# Design review: a minibinder against an HxlR-family regulator

The starting design was an 85-residue helical minibinder set against a DNA-binding transcriptional regulator of the HxlR family from Bacteroidota. All structures and binding outcomes described here were computed, not measured.

Target sequence: MKKSEKNIHTDTICAVDYAFQRIGGKHKGRIIYHLREGVRRYGELRRSMTGITPKMLTQVLRELEEDGLVTRHVYLEVPPRVEYNLTDTGRELLPFITLLSQWGRKQMGMDPQCEPVNAGMLLEESV

Starting design: MNFREKVQEAFEPLKKAVRELEKKGVKNLPYTVEDIMSYEGALLAASNEEELRNLYRNAERVKDKKAREALMRIIKKLIEEEYEQ

The two are predicted to dock like this:
Amino acid sequence: MKKSEKNIHTDTICAVDYAFQRIGGKHKGRIIYHLREGVRRYGELRRSMTGITPKMLTQVLRELEEDGLVTRHVYLEVPPRVEYNLTDTGRELLPFITLLSQWGRKQMGMDPQCEPVNAGMLLEESV
Amino acid sequence: MNFREKVQEAFEPLKKAVRELEKKGVKNLPYTVEDIMSYEGALLAASNEEELRNLYRNAERVKDKKAREALMRIIKKLIEEEYEQ
Repeated sequence: MKKSEKNIHTDTICAVDYAFQRIGGKHKGRIIYHLREGVRRYGELRRSMTGITPKMLTQVLRELEEDGLVTRHVYLEVPPRVEYNLTDTGRELLPFITLLSQWGRKQMGMDPQCEPVNAGMLLEESV
Repeated sequence: MNFREKVQEAFEPLKKAVRELEKKGVKNLPYTVEDIMSYEGALLAASNEEELRNLYRNAERVKDKKAREALMRIIKKLIEEEYEQ
């Protein structure tokens, strides 16, 4: 049973808790997924992530940056261009995001469990 | 009100004004909602005074006078409130 972490005394005891402190919430996984193929501009992320406000998008990106999962580069053309990319550490999460998606779909569609995993379901909802 | 909230509040009137012009069918606007969102996004992402000052200097290069003055005013106020007291 996973513990809900709200204090500093237990954040180093369980590796699973550590991982969820960094990637918890569907916005973080969605952003990591949208960066899977390389650099994305802020505007591209903003348009592709339906249902997220500019404040929330930047807040999550900042959290990912603080955790070493995303880099940010500002190019001072007019208007400015802000680009985001996954770090090497951030890219290590892509297989896990895929596995989490597969597991979630299996739990949601238990019968028939033999149906092919439909990665498009996650992509369809995230677009 | 924290910095990100100040940025969003400062840019909403400008975005709303340009959206109204776009809805009225005005074509070839000298400054679009996308251009404004680029500045908003860069400011929301800024992590230090140097980045804000770089964005201020960037805004000085905007060709459209009304947009330039609005952006420079917004960025200058944000710098003053966060770093100059």

Residues belong to the binder unless marked as the target's. Helix 1 lay against target Lys55. On helix 2, Tyr39 rested on target loop residues Pro79 and Pro80, while Leu44 met target Pro54 and Thr58. Helix 3 ran past target Leu76 and Val78, and paired Glu51 with target Arg72. Each variant was compared with its parent, the best design up to that point.

## 1. p.Tyr39Leu

The p.Tyr39Leu variant was a much poorer predicted binder and was dropped. Tyr39 had covered target Pro79 and Pro80, but with leucine the binder could not be placed reliably. Aromatic rings stack well on proline, which may be what leucine failed to supply.

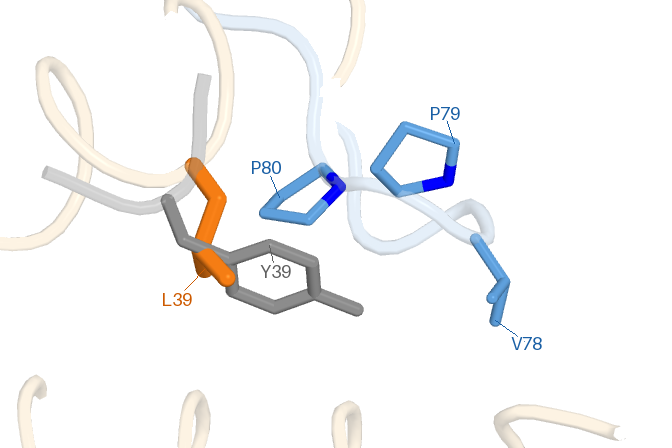
p.Tyr39Leu, with the old side chain in gray, the new one in orange, and target Val78, Pro79 and Pro80 in blue. Each close-up shows one of several predicted models, with close polar atoms joined by dashes; a bond that most other predictions lack is treated as absent in the text.

## 2. p.Asn58Val

In helix 3, p.Asn58Val was predicted to be beneficial and was carried forward. Asparagine had hydrogen-bonded to the backbone of target Leu76 and Glu77. Valine gave up those bonds and packed against both target Leu76 and Val78, suggesting that this loop favors a nonpolar partner. Elsewhere, Glu40 gained a salt bridge to target Arg46, and Ser47 lost its hydrogen bond to target Arg72.

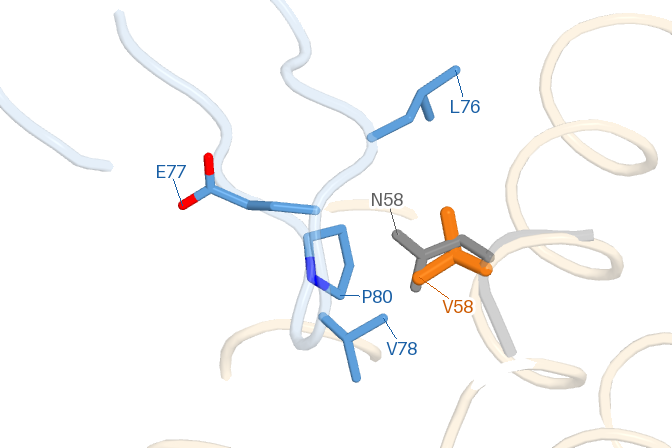
p.Asn58Val beside target Leu76, Glu77, Val78 and Pro80.

## 3. p.Arg4Ser

The p.Arg4Ser mutation gave a much better predicted binder, which became the parent. Arg4, in helix 1, had touched target Lys55 while sitting near the like charge of target Arg62. Serine fitted against target Pro54 and Lys55, and Leu44 gained contacts with target Tyr42 and Thr58. Relief of repulsion and bulk probably outweighed the loss of salt bridges from Glu5 and Glu34.

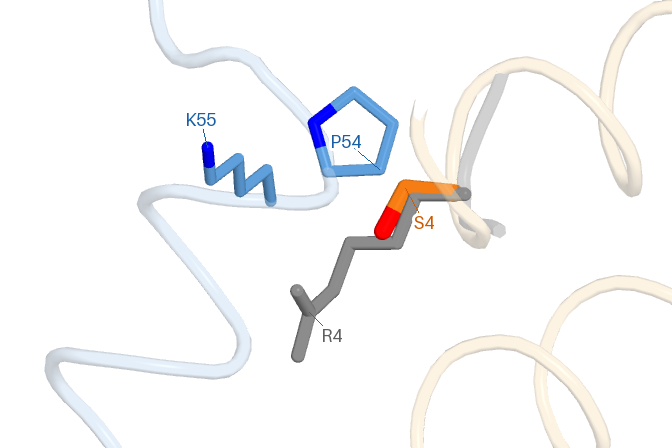
p.Arg4Ser near target Pro54 and Lys55, with the old binder laid onto the new pose.

## 4. p.Leu44Ile

Predicted to be strongly deleterious, p.Leu44Ile was not kept. Leucine had contacted target Tyr42 and Pro54, with a backbone hydrogen bond to target Thr58. Isoleucine only rested against that threonine, and neighboring Ala45 came away from target Val82. Branching close to the backbone may fit this site badly despite the similar hydrophobicity.

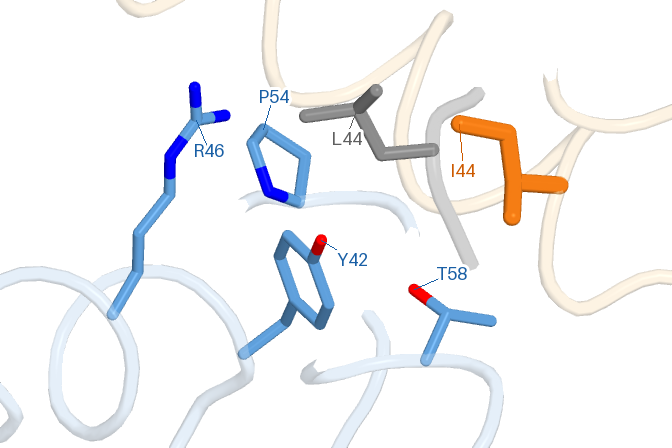
p.Leu44Ile among target Tyr42, Arg46, Pro54 and Thr58.

## 5. p.Glu51Asp

With p.Glu51Asp, the design was a far poorer predicted binder, so the parent stood. Glutamate's salt bridge to target strand residue Arg72 disappeared, and aspartate found no stable partner. Being one methylene shorter, it probably could not reach. New salt bridges from Glu5 and Glu34 did not compensate.

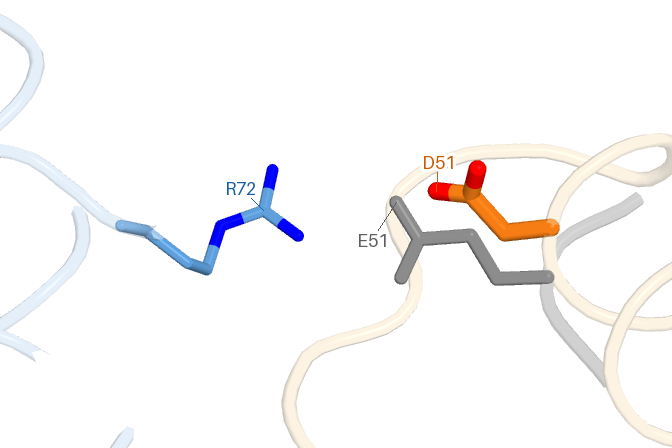
p.Glu51Asp and target Arg72.

## 6. p.Tyr39Gly

The p.Tyr39Gly mutation was predicted to be highly deleterious and was discarded. Without the ring over target Pro79 and Pro80, no dependable binding pose emerged. Glycine can also destabilize a helix, but helix-friendly leucine fared badly too, which points to the missing tyrosine as the shared cause.

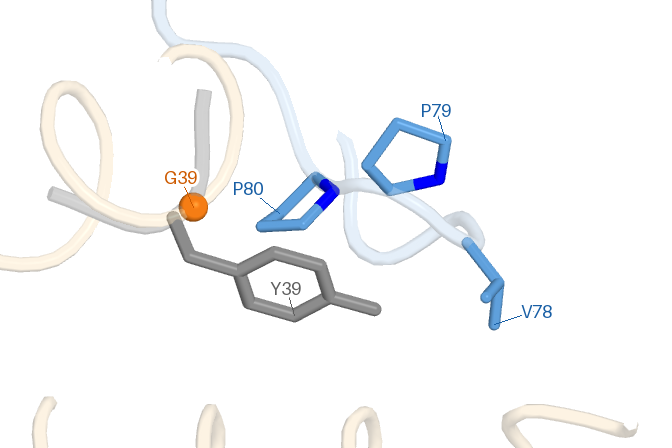
p.Tyr39Gly laid onto the earlier design's pose, near target Val78, Pro79 and Pro80.

## 7. p.Gly41Asn

A better predicted binder came from p.Gly41Asn, and it replaced the parent. Glycine, in helix 2, had only grazed target Tyr42. Asparagine packed against that ring and hydrogen-bonded to target Arg46, which also gained a bond from Gln8. The new side chain appears to have filled a gap with a suitable polar group.

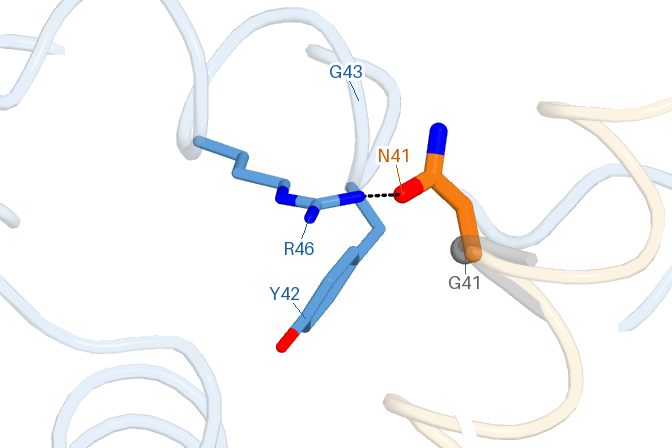
p.Gly41Asn facing target Tyr42, Gly43 and Arg46.

## 8. p.Asn54Asp

The prediction for p.Asn54Asp was neutral, and the parent was retained. Both side chains lay against target Leu76 from helix 3, so this contact seems to depend more on shape than on charge.

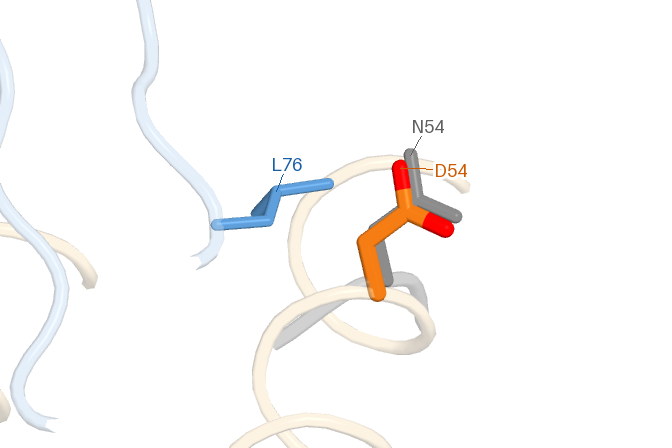
p.Asn54Asp next to target Leu76.

## 9. p.Asn41Leu

Introducing p.Asn41Leu made a much poorer predicted binder, which was set aside. Leucine still met target Tyr42 but could not hydrogen-bond to target Arg46. Asn2 and Ser4 also lost their packing around target Lys55. Nonpolar bulk alone apparently does not satisfy a site bordered by arginine.

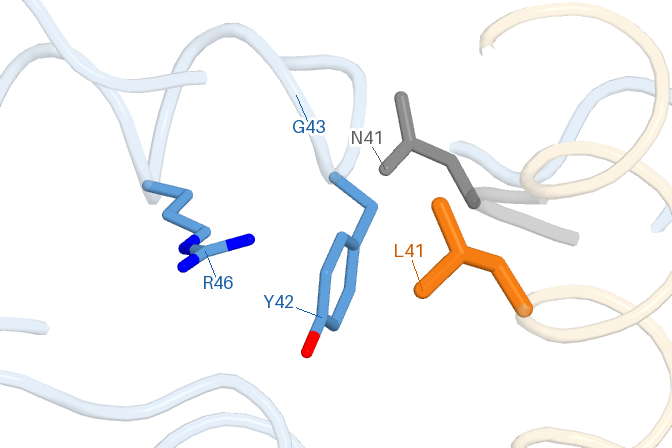
p.Asn41Leu with target Tyr42, Gly43 and Arg46.

## 10. p.Arg61His

The p.Arg61His mutation was predicted to be neutral and was not adopted. Arg61, late in helix 3, had hydrogen-bonded to the backbone of target Leu76 and leaned on target Val78. Histidine merely brushed the valine, implying that those contacts contributed little.

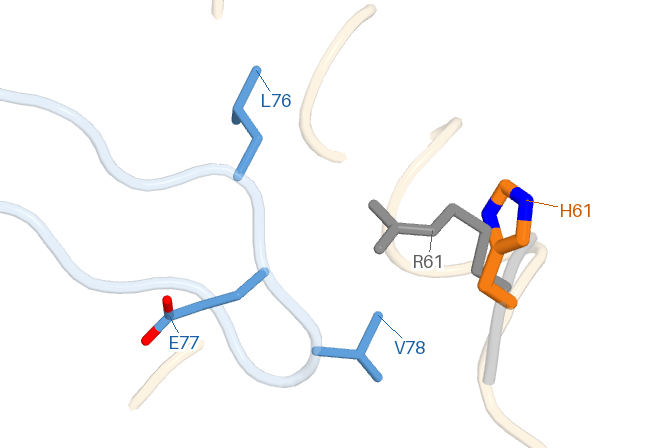
p.Arg61His by target Leu76, Glu77 and Val78.

## 11. p.Arg61Lys

Neither a better nor a poorer predicted binder, the p.Arg61Lys variant left the parent in place. Lysine preserved the charge and the contact with target Val78, but not the bond to the target Leu76 backbone, which again looked dispensable.

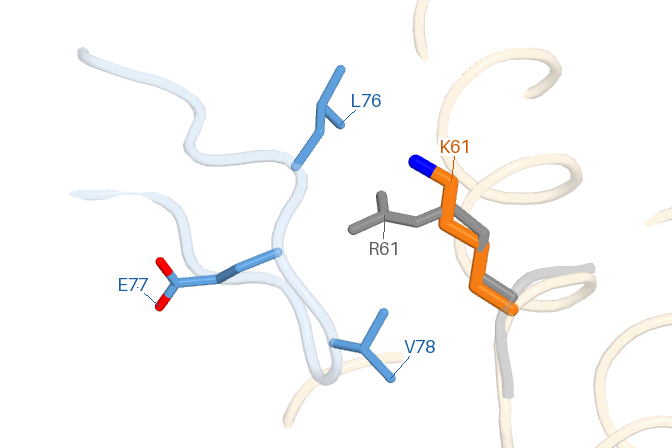
p.Arg61Lys alongside target Leu76, Glu77 and Val78.

## 12. p.Leu44Phe

Predicted to be neutral, p.Leu44Phe was not carried forward. Phenylalanine kept leucine's contacts with target Tyr42, Pro54 and Thr58. It also reached target Arg46, which lost its hydrogen bonds from Gln8 and Asn41, so gains and losses may have canceled. Given the isoleucine result, shape seems to matter more here than size.

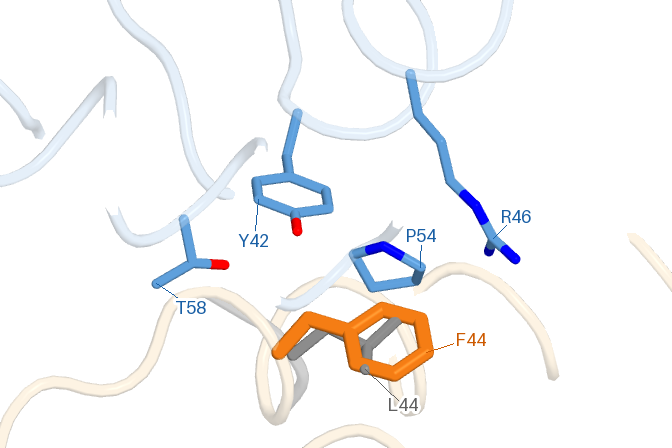
p.Leu44Phe amid target Tyr42, Arg46, Pro54 and Thr58.

## 13. p.Val62Lys

The p.Val62Lys variant was a comparable predicted binder, and the parent stayed. In the loop after helix 3, either residue only skimmed target Val78. The position is probably too peripheral for the added charge to matter.

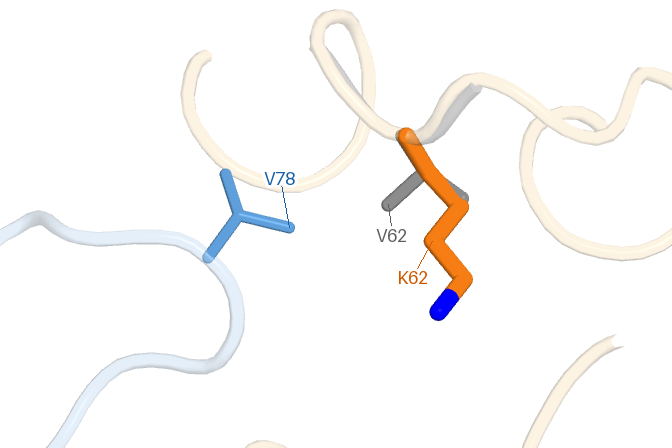
p.Val62Lys near target Val78.

## 14. p.Glu40Tyr

In helix 2, p.Glu40Tyr was predicted to be deleterious and was rejected. A salt bridge to target Arg46 gave way to a glancing contact, and Gln8 lost its hold on target Arg46 and Pro54. The cost may reflect both the missing charge and the disturbance to helix 1.

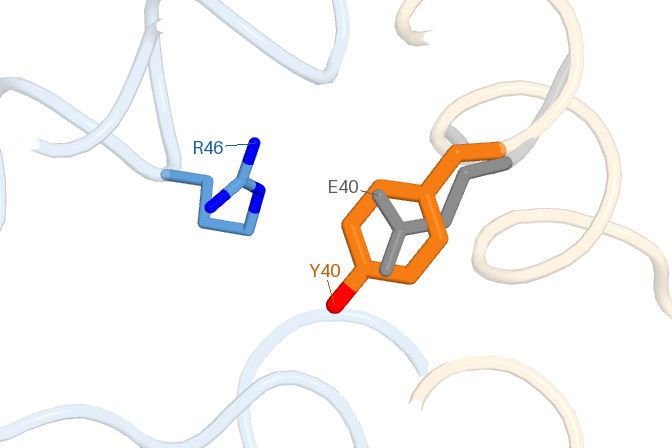
p.Glu40Tyr opposite target Arg46.

## 15. p.Glu34Ile

The predicted effect of p.Glu34Ile was neutral, leaving the parent unchanged. This helix 2 position traded a salt bridge with target Arg47 for packing against target Val127. The bridge from Glu40 to target Arg46 also vanished, so either the new contact compensated or neither bridge was essential.

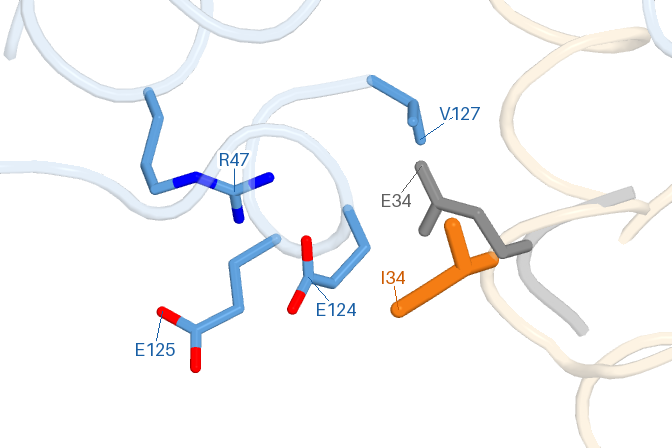
p.Glu34Ile with target Arg47, Glu124, Glu125 and Val127.

## 16. p.Arg61Val

As a predicted binder, the p.Arg61Val variant roughly matched the parent and did not replace it. Valine lost the bond to the target Leu76 backbone and scarcely reached target Val78. Neither length nor positive charge seems necessary here.

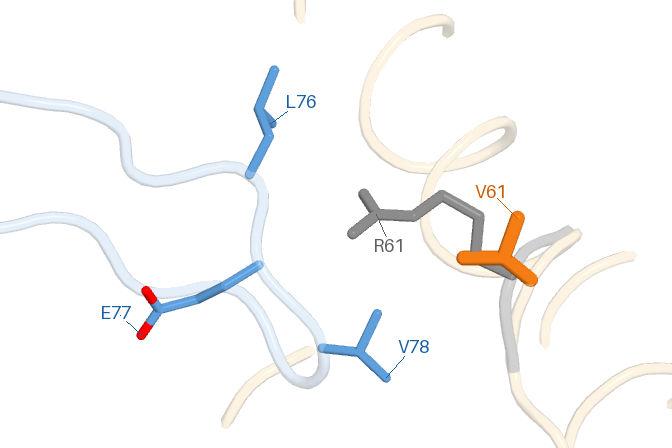
p.Arg61Val beside target Leu76, Glu77 and Val78.

## 17. p.Asn41Thr

The p.Asn41Thr mutation was predicted to be strongly deleterious, so asparagine stayed. Threonine maintained contact with target Tyr42, but neither it nor Gln8 hydrogen-bonded to target Arg46. Polarity alone seems insufficient, perhaps because this short, branched side chain holds its hydroxyl out of reach.

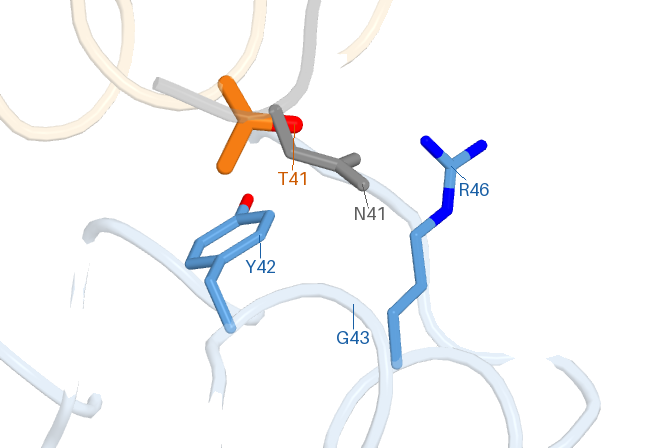
p.Asn41Thr by target Tyr42, Gly43 and Arg46.

## 18. p.Gln8Phe

In helix 1, p.Gln8Phe produced a far poorer predicted binder and was dropped. Phenylalanine still touched target Pro54 but replaced the hydrogen bond to target Arg46 with packing. Ser4 lost contact with target Pro54, suggesting that the bulky ring unsettled the helix.

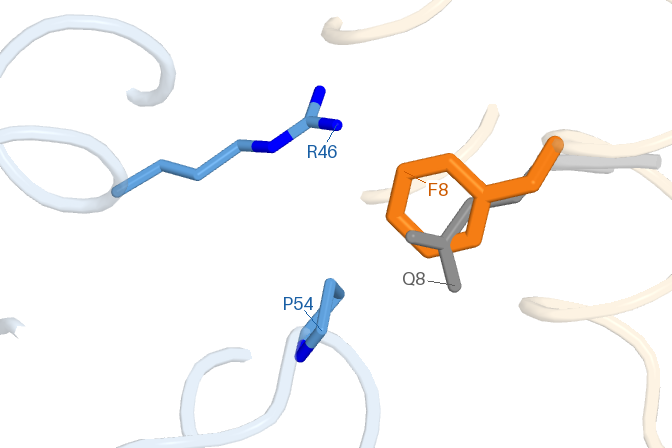
p.Gln8Phe against target Arg46 and Pro54.

## 19. p.Asn41Asp

The p.Asn41Asp mutation was predicted to be neutral and was not taken up. Aspartate packed against target Tyr42 and Gly43 and formed salt bridges with target Arg46 and Arg47. Its resemblance to asparagine probably accounts for the tolerance, but the contacts do not explain why the added bridges brought no gain.

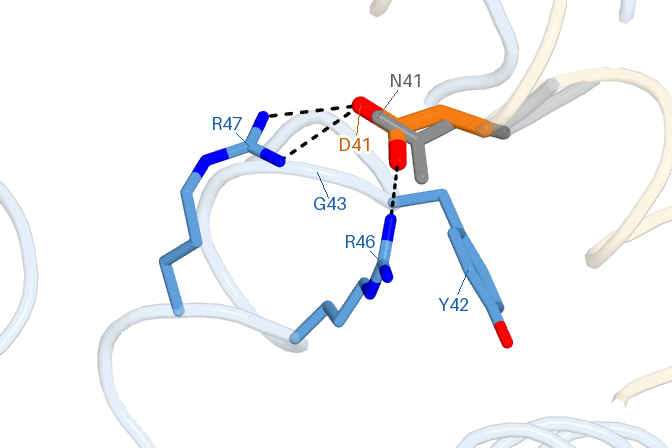
p.Asn41Asp among target Tyr42, Gly43, Arg46 and Arg47.

## The resulting design and what the target favors

The best design was variant 7, carrying p.Arg4Ser + p.Gly41Asn + p.Asn58Val. It was a much better predicted binder than the start, with a confidently modelled interface.

Final design: MNFSEKVQEAFEPLKKAVRELEKKGVKNLPYTVEDIMSYENALLAASNEEELRNLYRVAERVKDKKAREALMRIIKKLIEEEYEQ

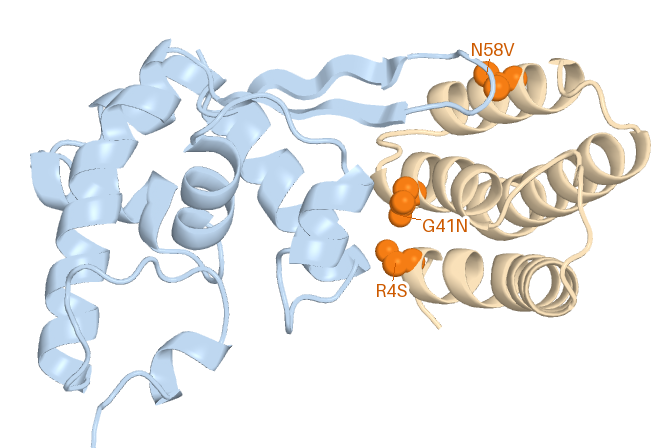
The final complex, with the target in pale blue, the binder in pale orange and side chains that differ from the start as orange spheres.

Along the target loop from Leu76 to Pro80, the predictions favor nonpolar packing: the Tyr39 ring over the prolines and Val58 against the aliphatic side chains. Nearby, they favor the full reach of Glu51 toward target Arg72.

Against the target's helices, they favor a small, uncharged serine at position 4 and leucine or phenylalanine at 44. Around target Arg46, they prefer hydrogen-bond acceptors: asparagine or aspartate at 41, supported by Gln8 and Glu40. Positions 34, 54, 61 and 62 tolerated the substitutions tried, without predicted gain.

The predictions argue against arginine at 4, aromatic replacements at 8 or 40, loss of the ring at 39, and leucine or threonine at 41. Even conservative changes, to isoleucine at 44 or aspartate at 51, carried a large predicted cost, so shape and reach deserve as much attention as chemical class.